Student: The target is late expression factor 11 from Halobacteria, possibly just one domain of it, and the starting design is a 91-residue minibinder.

Target sequence: MTEYGNSEQERQQRDFETVVEAVLRDAVELFESQKHTNLTTLHRAKDKFVTYAIDMYAVQSVSCEIVDKPANPRLIIEKRAVNMFKQRYNNHNNNGTDIPLS

Starting design: MSEEEFLEEFEELLEEIAELFYELEYLIETGLASVGDIKELLKKIARELQRAKAYASEGRREEFFREMRELRNLLEEVKEYERRERRRRRR

The predicted pose of the binder on its target:
Amino acid sequence: MTEYGNSEQERQQRDFETVVEAVLRDAVELFESQKHTNLTTLHRAKDKFVTYAIDMYAVQSVSCEIVDKPANPRLIIEKRAVNMFKQRYNNHNNNGTDIPLS
Amino acid sequence: MSEEEFLEEFEELLEEIAELFYELEYLIETGLASVGDIKELLKKIARELQRAKAYASEGRREEFFREMRELRNLLEEVKEYERRERRRRRR
Repeated sequence: MTEYGNSEQERQQRDFETVVEAVLRDAVELFESQKHTNLTTLHRAKDKFVTYAIDMYAVQSVSCEIVDKPANPRLIIEKRAVNMFKQRYNNHNNNGTDIPLS
Repeated sequence: MSEEEFLEEFEELLEEIAELFYELEYLIETGLASVGDIKELLKKIARELQRAKAYASEGRREEFFREMRELRNLLEEVKEYERRERRRRRR
């Protein structure tokens, strides 16, 4: 018995940043639950990761009222998802040759 | 069927659902469509999506495809609502 009546305002009103962080975390969990041992699929995996985040944002936006929403939320989510994927899984960013093999 | 095939089916339907949600968001934000029963239908779709995702990750094939069929039915209801709202706005 954790969220009483006043938590409905928090559930009803969520920052855009908080919602985007949640959908990106969901995308990371889904991506890492799959075996990506073939590097030739990495480009396809990036596109699916980005699309999933954009699509799940739409689903989450039904459940809560999002405040401070930018004019182009899909574009911002796309840019952040691409950056997150590159930072976590791209071994060609000149930080080394570590491949995020799971 | 592999878990990768489950997720591919899920992601394809999710993309279709998300496209409709973005279209309906526009109509609702402009105040031109009543949110009446459609909001409850959208919430039900969101809940069923989470269920389908869980079944896929657990490898529960029959439950997953049952949820996918339910989602397709709900999606058709949303499309019907959208058609009715467009017809009402025409004069």

How does the binder sit?

Tutor: The structures here are computer models, and the effects on binding are predicted from them rather than measured. On the binder's first helix, Leu7, Leu14, Ala18, Phe21 and Tyr22 lie against a largely helical target surface, while Glu25 and Glu29 form salt bridges with target Lys69. From the binder's second helix, Leu42 and Leu49 meet target Val62 and Val59 respectively, and Lys53 pairs with target Asp26. This design is our baseline.

Student: The first trial is Glu4Asp+Phe10Ala, in the binder's first helix. Glu4 has no lasting contact with the target, and Phe10 only grazes target Tyr52. For binding, is this an upgrade or a downgrade?

Tutor: A large predicted downgrade. The variant cannot be placed reliably on the target, which those sparse contacts don't explain. Losing the ring may loosen the binder's own packing, and aspartate suits helices less than glutamate does, but neither change is tested alone.

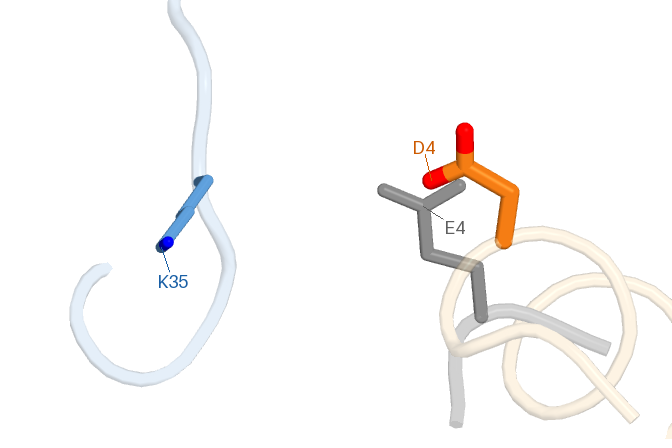
Glu4Asp overlaid on the baseline pose near target Lys35, with the old side chain gray, the new one orange and target residues blue. In every panel, a dashed line is a polar contact in that particular model; the description keeps to bonds found in a majority of the models.

Student: Binder Tyr22 hydrogen-bonds to the backbone of target Ile54 and nestles against that residue, Tyr57, Ala58 and Arg74. What's the verdict on Tyr22Leu?

Tutor: Strongly unfavourable, with much weaker binding expected. No convincing bound arrangement emerges. Leucine has neither the hydroxyl nor the broad ring, so it probably gives up both the hydrogen bond and much of the packing.

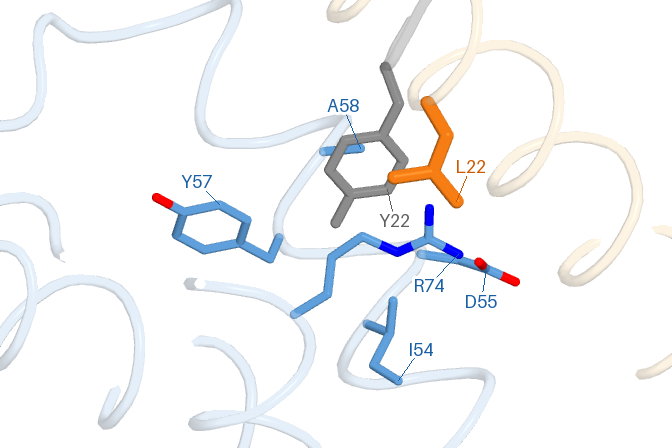
Tyr22Leu overlaid on the baseline pose, among target Ile54, Tyr57, Ala58 and Arg74.

Student: Binder Ala18 rests against target Asp55, and binder Lys43, in the second helix, brushes target Val62. Would you categorise Ala18Tyr+Lys43Phe as affinity-enhancing, affinity-reducing or affinity-neutral?

Tutor: Sharply affinity-reducing, by prediction, and the binder's placement becomes uncertain. Tyrosine may be too bulky for the space alanine occupies, though the new phenylalanine could contribute too.

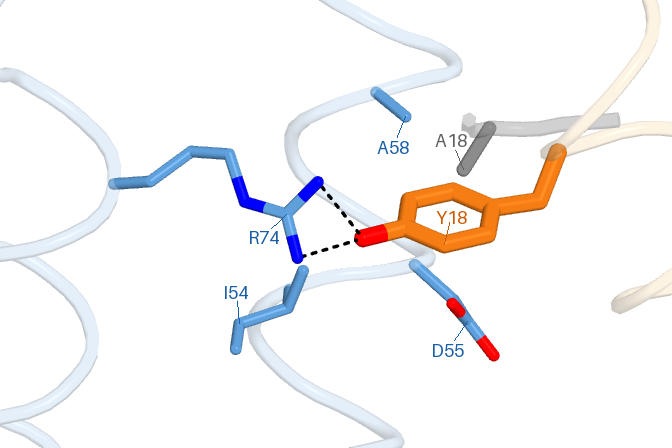
Ala18Tyr with target Ile54, Asp55, Ala58 and Arg74.

Student: Lys43Arg keeps the positive charge at that light contact with target Val62. Upgrade or downgrade?

Tutor: A predicted downgrade. Arginine just skims target Val62 and Ser63, so the contacts offer no clear reason for the loss.

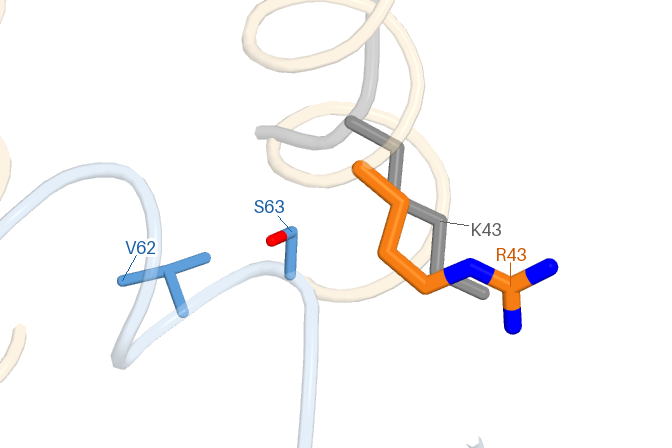
Lys43Arg beside target Val62 and Ser63.

Student: Binder Glu29 forms a salt bridge with target Lys69. What's the verdict on Glu29Leu?

Tutor: Unfavourable, with weaker modelled binding. Leucine finds no stable partner on the target. The likely cost is the lost charge pair, which a hydrocarbon side chain cannot replace.

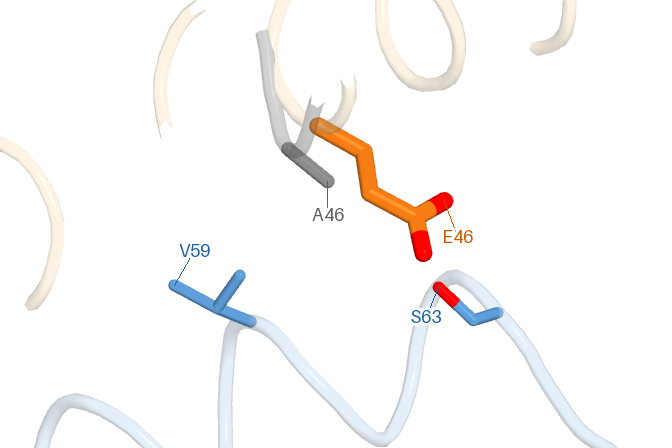
The binder's Glu29Leu change with target Lys69.

Student: Binder Glu15, in the first helix, lightly touches target Thr51 and Asp55. Binder Ala46, in the second, just reaches target Val59 and Ser63. How would you categorise Glu15Leu+Ala46Glu?

Tutor: As strongly affinity-reducing in the prediction, with no dependable docked structure. Glutamate at position 46 might force a larger, charged group against nonpolar target Val59, but its effect can't be separated from the leucine's.

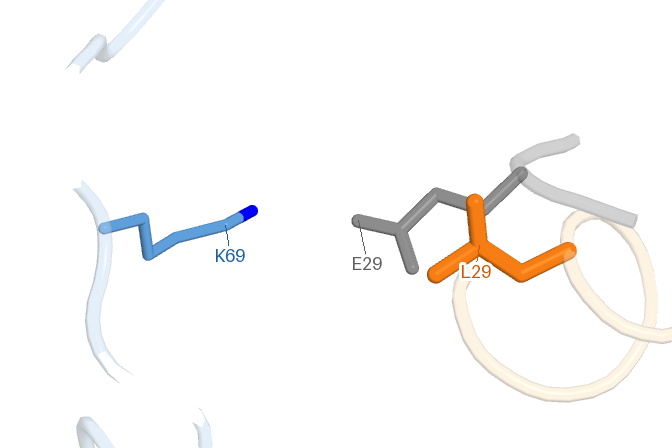
Ala46Glu overlaid on the baseline pose, near target Val59 and Ser63.

Student: Binder Tyr22 has its hydrogen bond and packing around target Ile54, and binder Leu49 leans on target Val59. Is Tyr22Phe+Leu49Phe an upgrade or a downgrade?

Tutor: A large computed downgrade, leaving it unclear how the binder would sit. Phenylalanine at 22 keeps the ring but, like leucine, lacks the hydroxyl, which fits a role for the hydrogen bond. Crowding at position 49 could also be responsible.

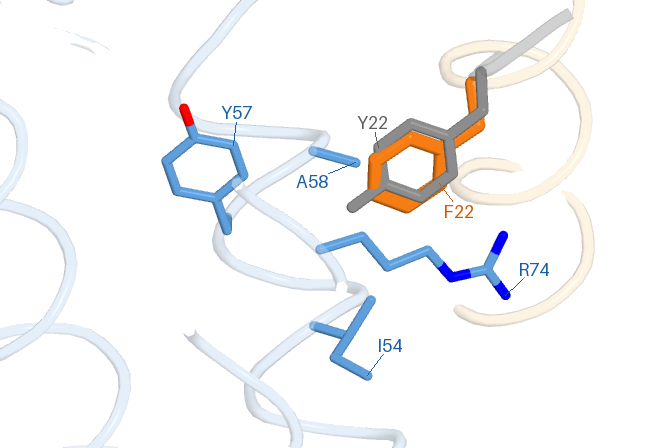
Tyr22Phe among target Ile54, Tyr57, Ala58 and Arg74.

Student: Binder Ala18 sits against target Asp55, and binder Glu25 pairs with target Lys69. What's the verdict on Ala18Arg+Glu25Met?

Tutor: Very unfavourable: predicted binding is much weaker, and the model settles on no trustworthy complex. Arginine could in principle pair with aspartate, but there may be no room for it here. Methionine also removes a salt-bridging charge, so both changes are suspects.

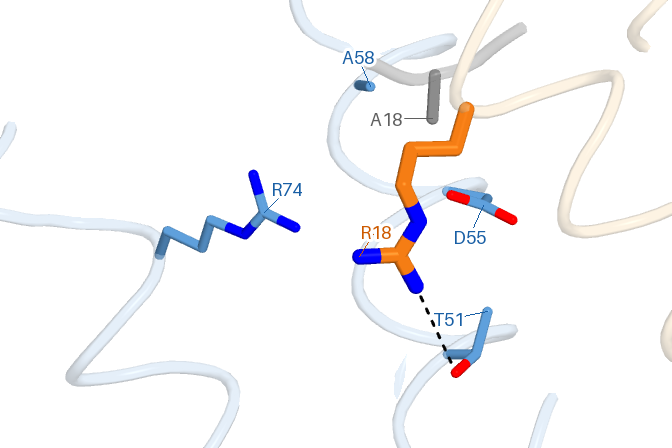
Ala18Arg with target Thr51, Asp55, Ala58 and Arg74.

Student: Binder Leu7 lies against target Leu30 and Gln34, and binder Leu42 against target Val62. Which category fits Leu7Phe+Leu42Ile?

Tutor: Affinity-enhancing, by prediction, so both changes enter the baseline. Phe7 keeps the same target partners, Ile42 reaches target Ser63 as well as Val62, and binder Glu25 gains contact with target Ser61. The reshaped hydrophobic side chains may fit the surface more closely, though neither can be credited separately.

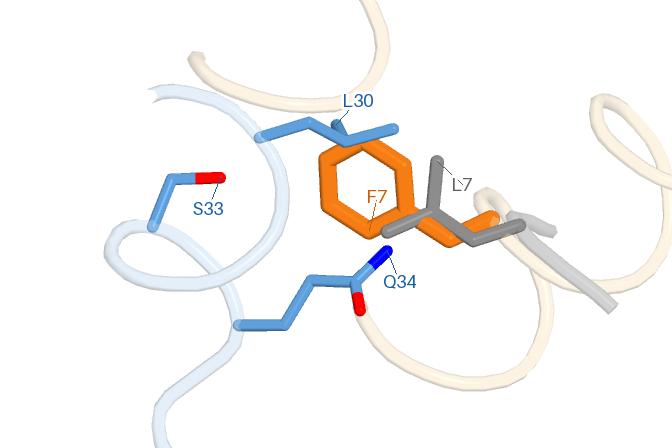
Leu7Phe beside target Leu30, Ser33 and Gln34.

Student: On that baseline, Ala18Gln changes just the alanine facing target Asp55. Upgrade or downgrade?

Tutor: A large predicted downgrade, with no reliable binding geometry. This time position 18 alone is responsible. Tyrosine, arginine and glutamine differ in chemistry but are all bigger than alanine, suggesting that the helix lies too close to the target here to admit a long side chain.

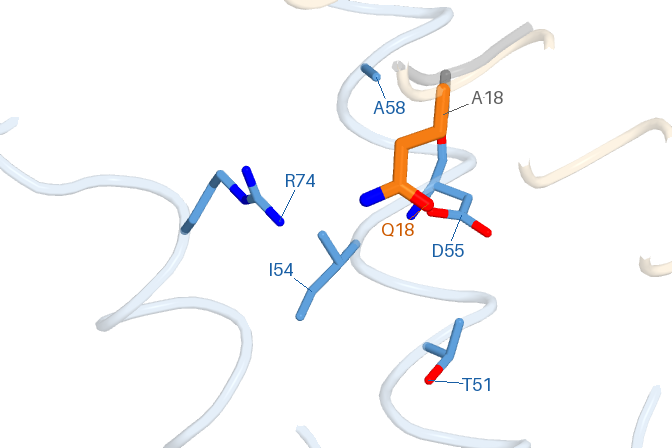
Ala18Gln overlaid on the baseline pose, near target Thr51, Ile54, Asp55, Ala58 and Arg74.

Student: Binder Ser57, in the second helix, makes only glancing contact with target Ser33. What's the verdict on Ser57Ile?

Tutor: Favourable: modelled binding improves, and Ile57 joins the baseline. It presses against the target's Glu29 and Ser33. Elsewhere, binder Phe10 now meets target Leu30, binder Gln50 hydrogen-bonds to target Asp26, and binder Lys53 adds a salt bridge to target Glu29. The larger, branched side chain probably fills a gap and helps neighbouring residues settle against this target helix.

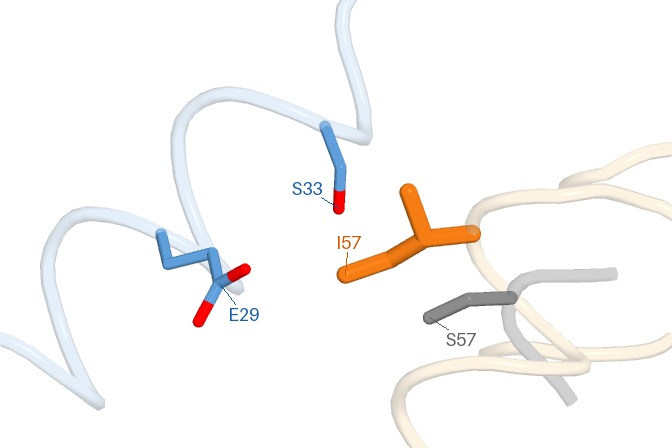
Ser57Ile with target Glu29 and Ser33.

Student: Binder Phe7 now covers target Leu30, Ser33 and Gln34. Does Phe7Thr enhance affinity, reduce it or leave it alone?

Tutor: It reduces predicted affinity. Threonine keeps only the contact with target Gln34. It seems too short to span this patch, and its polar hydroxyl is a poorer match for target Leu30.

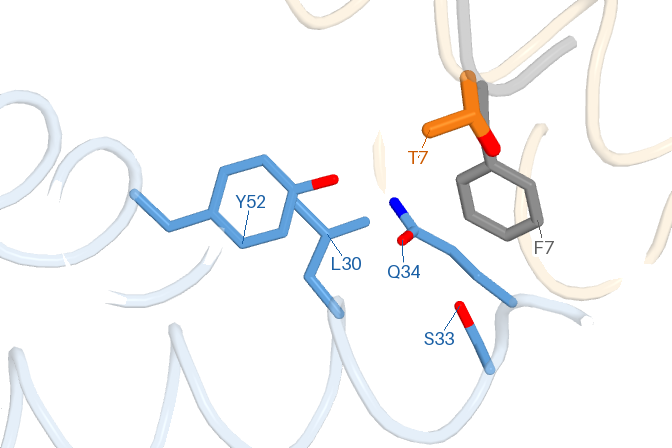
Phe7Thr with target Leu30, Ser33, Gln34 and Tyr52.

Student: Glu25Met now comes by itself, replacing a salt-bridge partner of target Lys69. Is it an upgrade or a downgrade?

Tutor: A computed downgrade. Methionine lies against target Arg11, Ser61 and Val62. Binder Lys39 picks up target Glu8, and binder Ile57 reaches target Leu30 while binder Phe10 loses it. The added packing apparently fails to repay the lost charge pair, echoing the binder's Glu29Leu: touching more residues need not make a better interface.

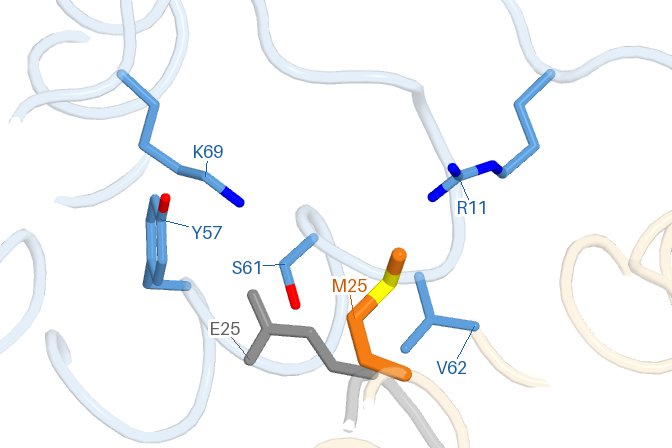
Glu25Met among target Arg11, Tyr57, Ser61, Val62 and Lys69.

Student: Binder Lys53 bridges to target Asp26 and Glu29 and rests on target Leu30. Tyr55, on the same binder helix, has no persistent target contact. What's the verdict on Lys53Arg+Tyr55His?

Tutor: Unfavourable, with weaker binding expected. Arginine keeps both bridges and lies against target Asp26 and Leu30. Binder Glu15 gains contact with target Thr51, but binder Gln50 loses its hydrogen bond to target Asp26. That loss may matter, or histidine may disturb the binder's own structure; this trial can't distinguish them.

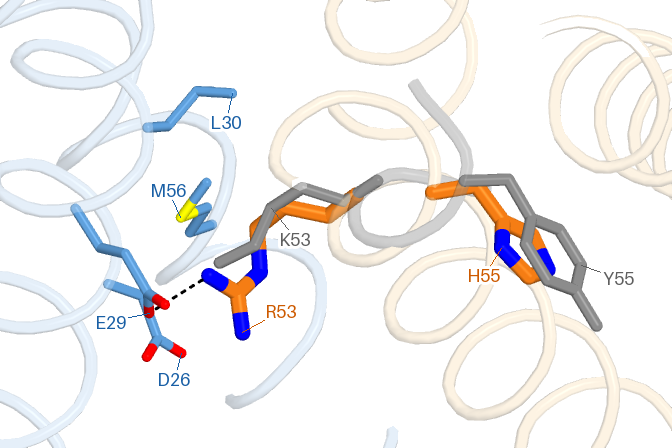
Lys53Arg+Tyr55His with target Asp26, Glu29, Leu30 and Met56.

Student: Glu15Ser+Lys53Arg replaces the same bridging lysine, along with a binder glutamate that grazes target Asp55. How would you categorise it?

Tutor: About affinity-neutral in the prediction, so the baseline stays. Ser15 hydrogen-bonds to target Asp55. Arg53 holds both bridges, contacts target Asp26 and Leu30, and hydrogen-bonds to that aspartate's backbone, while binder Ile57 also reaches target Leu30. The extra contacts bring no clear gain. Arginine may simply be an adequate substitute, which would implicate Tyr55His in the previous trial, or serine may be offsetting a cost.

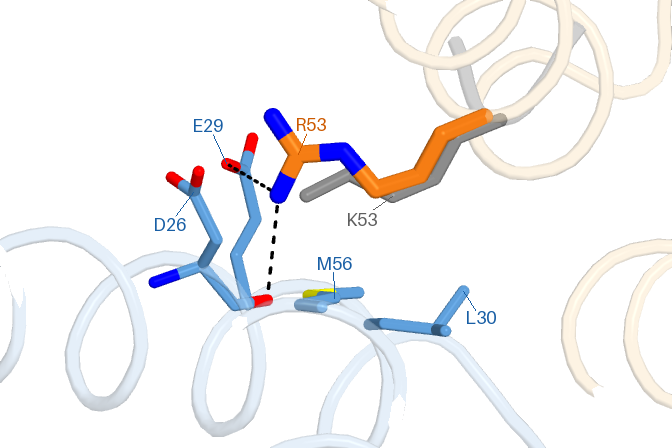
Lys53Arg with target Asp26, Glu29, Leu30 and Met56.

Student: In the binder's first helix, Leu14 is seated on target Asp55 and Met56, and Ile28 just brushes target Val62. Is Leu14Phe+Ile28Leu an upgrade or a downgrade?

Tutor: A large predicted downgrade, with no well-defined position for the binder. A rigid ring may overfill the space at 14, although the change at 28 can't be ruled out.

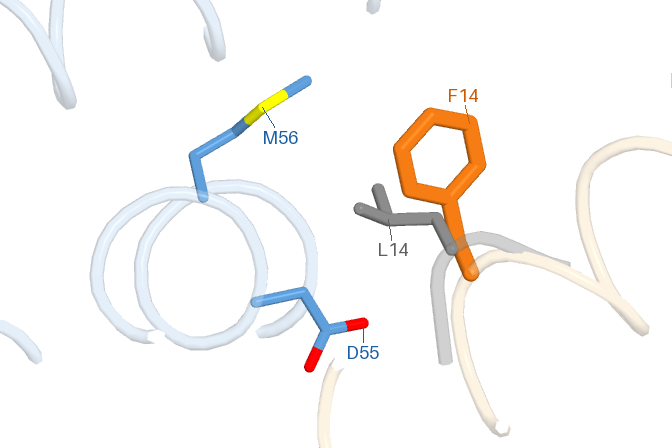
Leu14Phe overlaid on the baseline pose, beside target Asp55 and Met56.

Student: Which design comes out best overall?

Tutor: The one carrying Leu7Phe+Leu42Ile+Ser57Ile. It is predicted to bind better than the starting design, and its interface is modelled with confidence.

Final design: MSEEEFFEEFEELLEEIAELFYELEYLIETGLASVGDIKELIKKIARELQRAKAYAIEGRREEFFREMRELRNLLEEVKEYERRERRRRRR

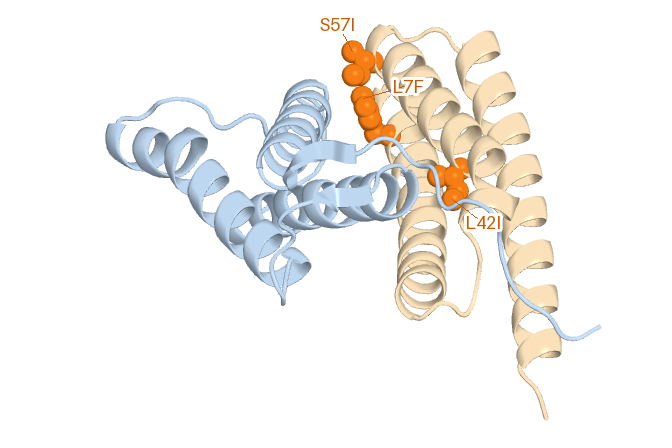
The whole final complex, with the target pale blue, the binder pale orange and the side chains of Leu7Phe+Leu42Ile+Ser57Ile as orange spheres.

Student: So what does this target want from a binder?

Tutor: The predictions favour close hydrophobic packing from two helices, supported by matched charges. Around target Leu30, Ser33 and Gln34, they favour substantial nonpolar side chains such as binder Phe7 and Ile57, with Phe10 alongside. Binder Leu14, Phe21 and Ile42 cover the target stretch from Asp55 to Ser63. Within that region, binder position 18 does best as a small alanine, and 22 as a tyrosine, offering both a ring and a hydrogen bond to the target's backbone.

The favoured polar arrangement has acidic binder residues at 25 and 29 facing target Lys69, and a basic one at 53 facing target Asp26 and Glu29, with binder Gln50 also bonding to that aspartate. Binder Glu11 links to target Gln34, Lys48 and Tyr52, though no trial tests it.

The predictions argue against enlarging binder Ala18, shrinking Phe7, replacing Tyr22, swapping Lys43 for arginine, or trading the acids at 25 and 29 for hydrophobic residues. Extra bulk at binder positions 14 and 49 and a charge at 46 also look risky, but that evidence comes only from paired changes.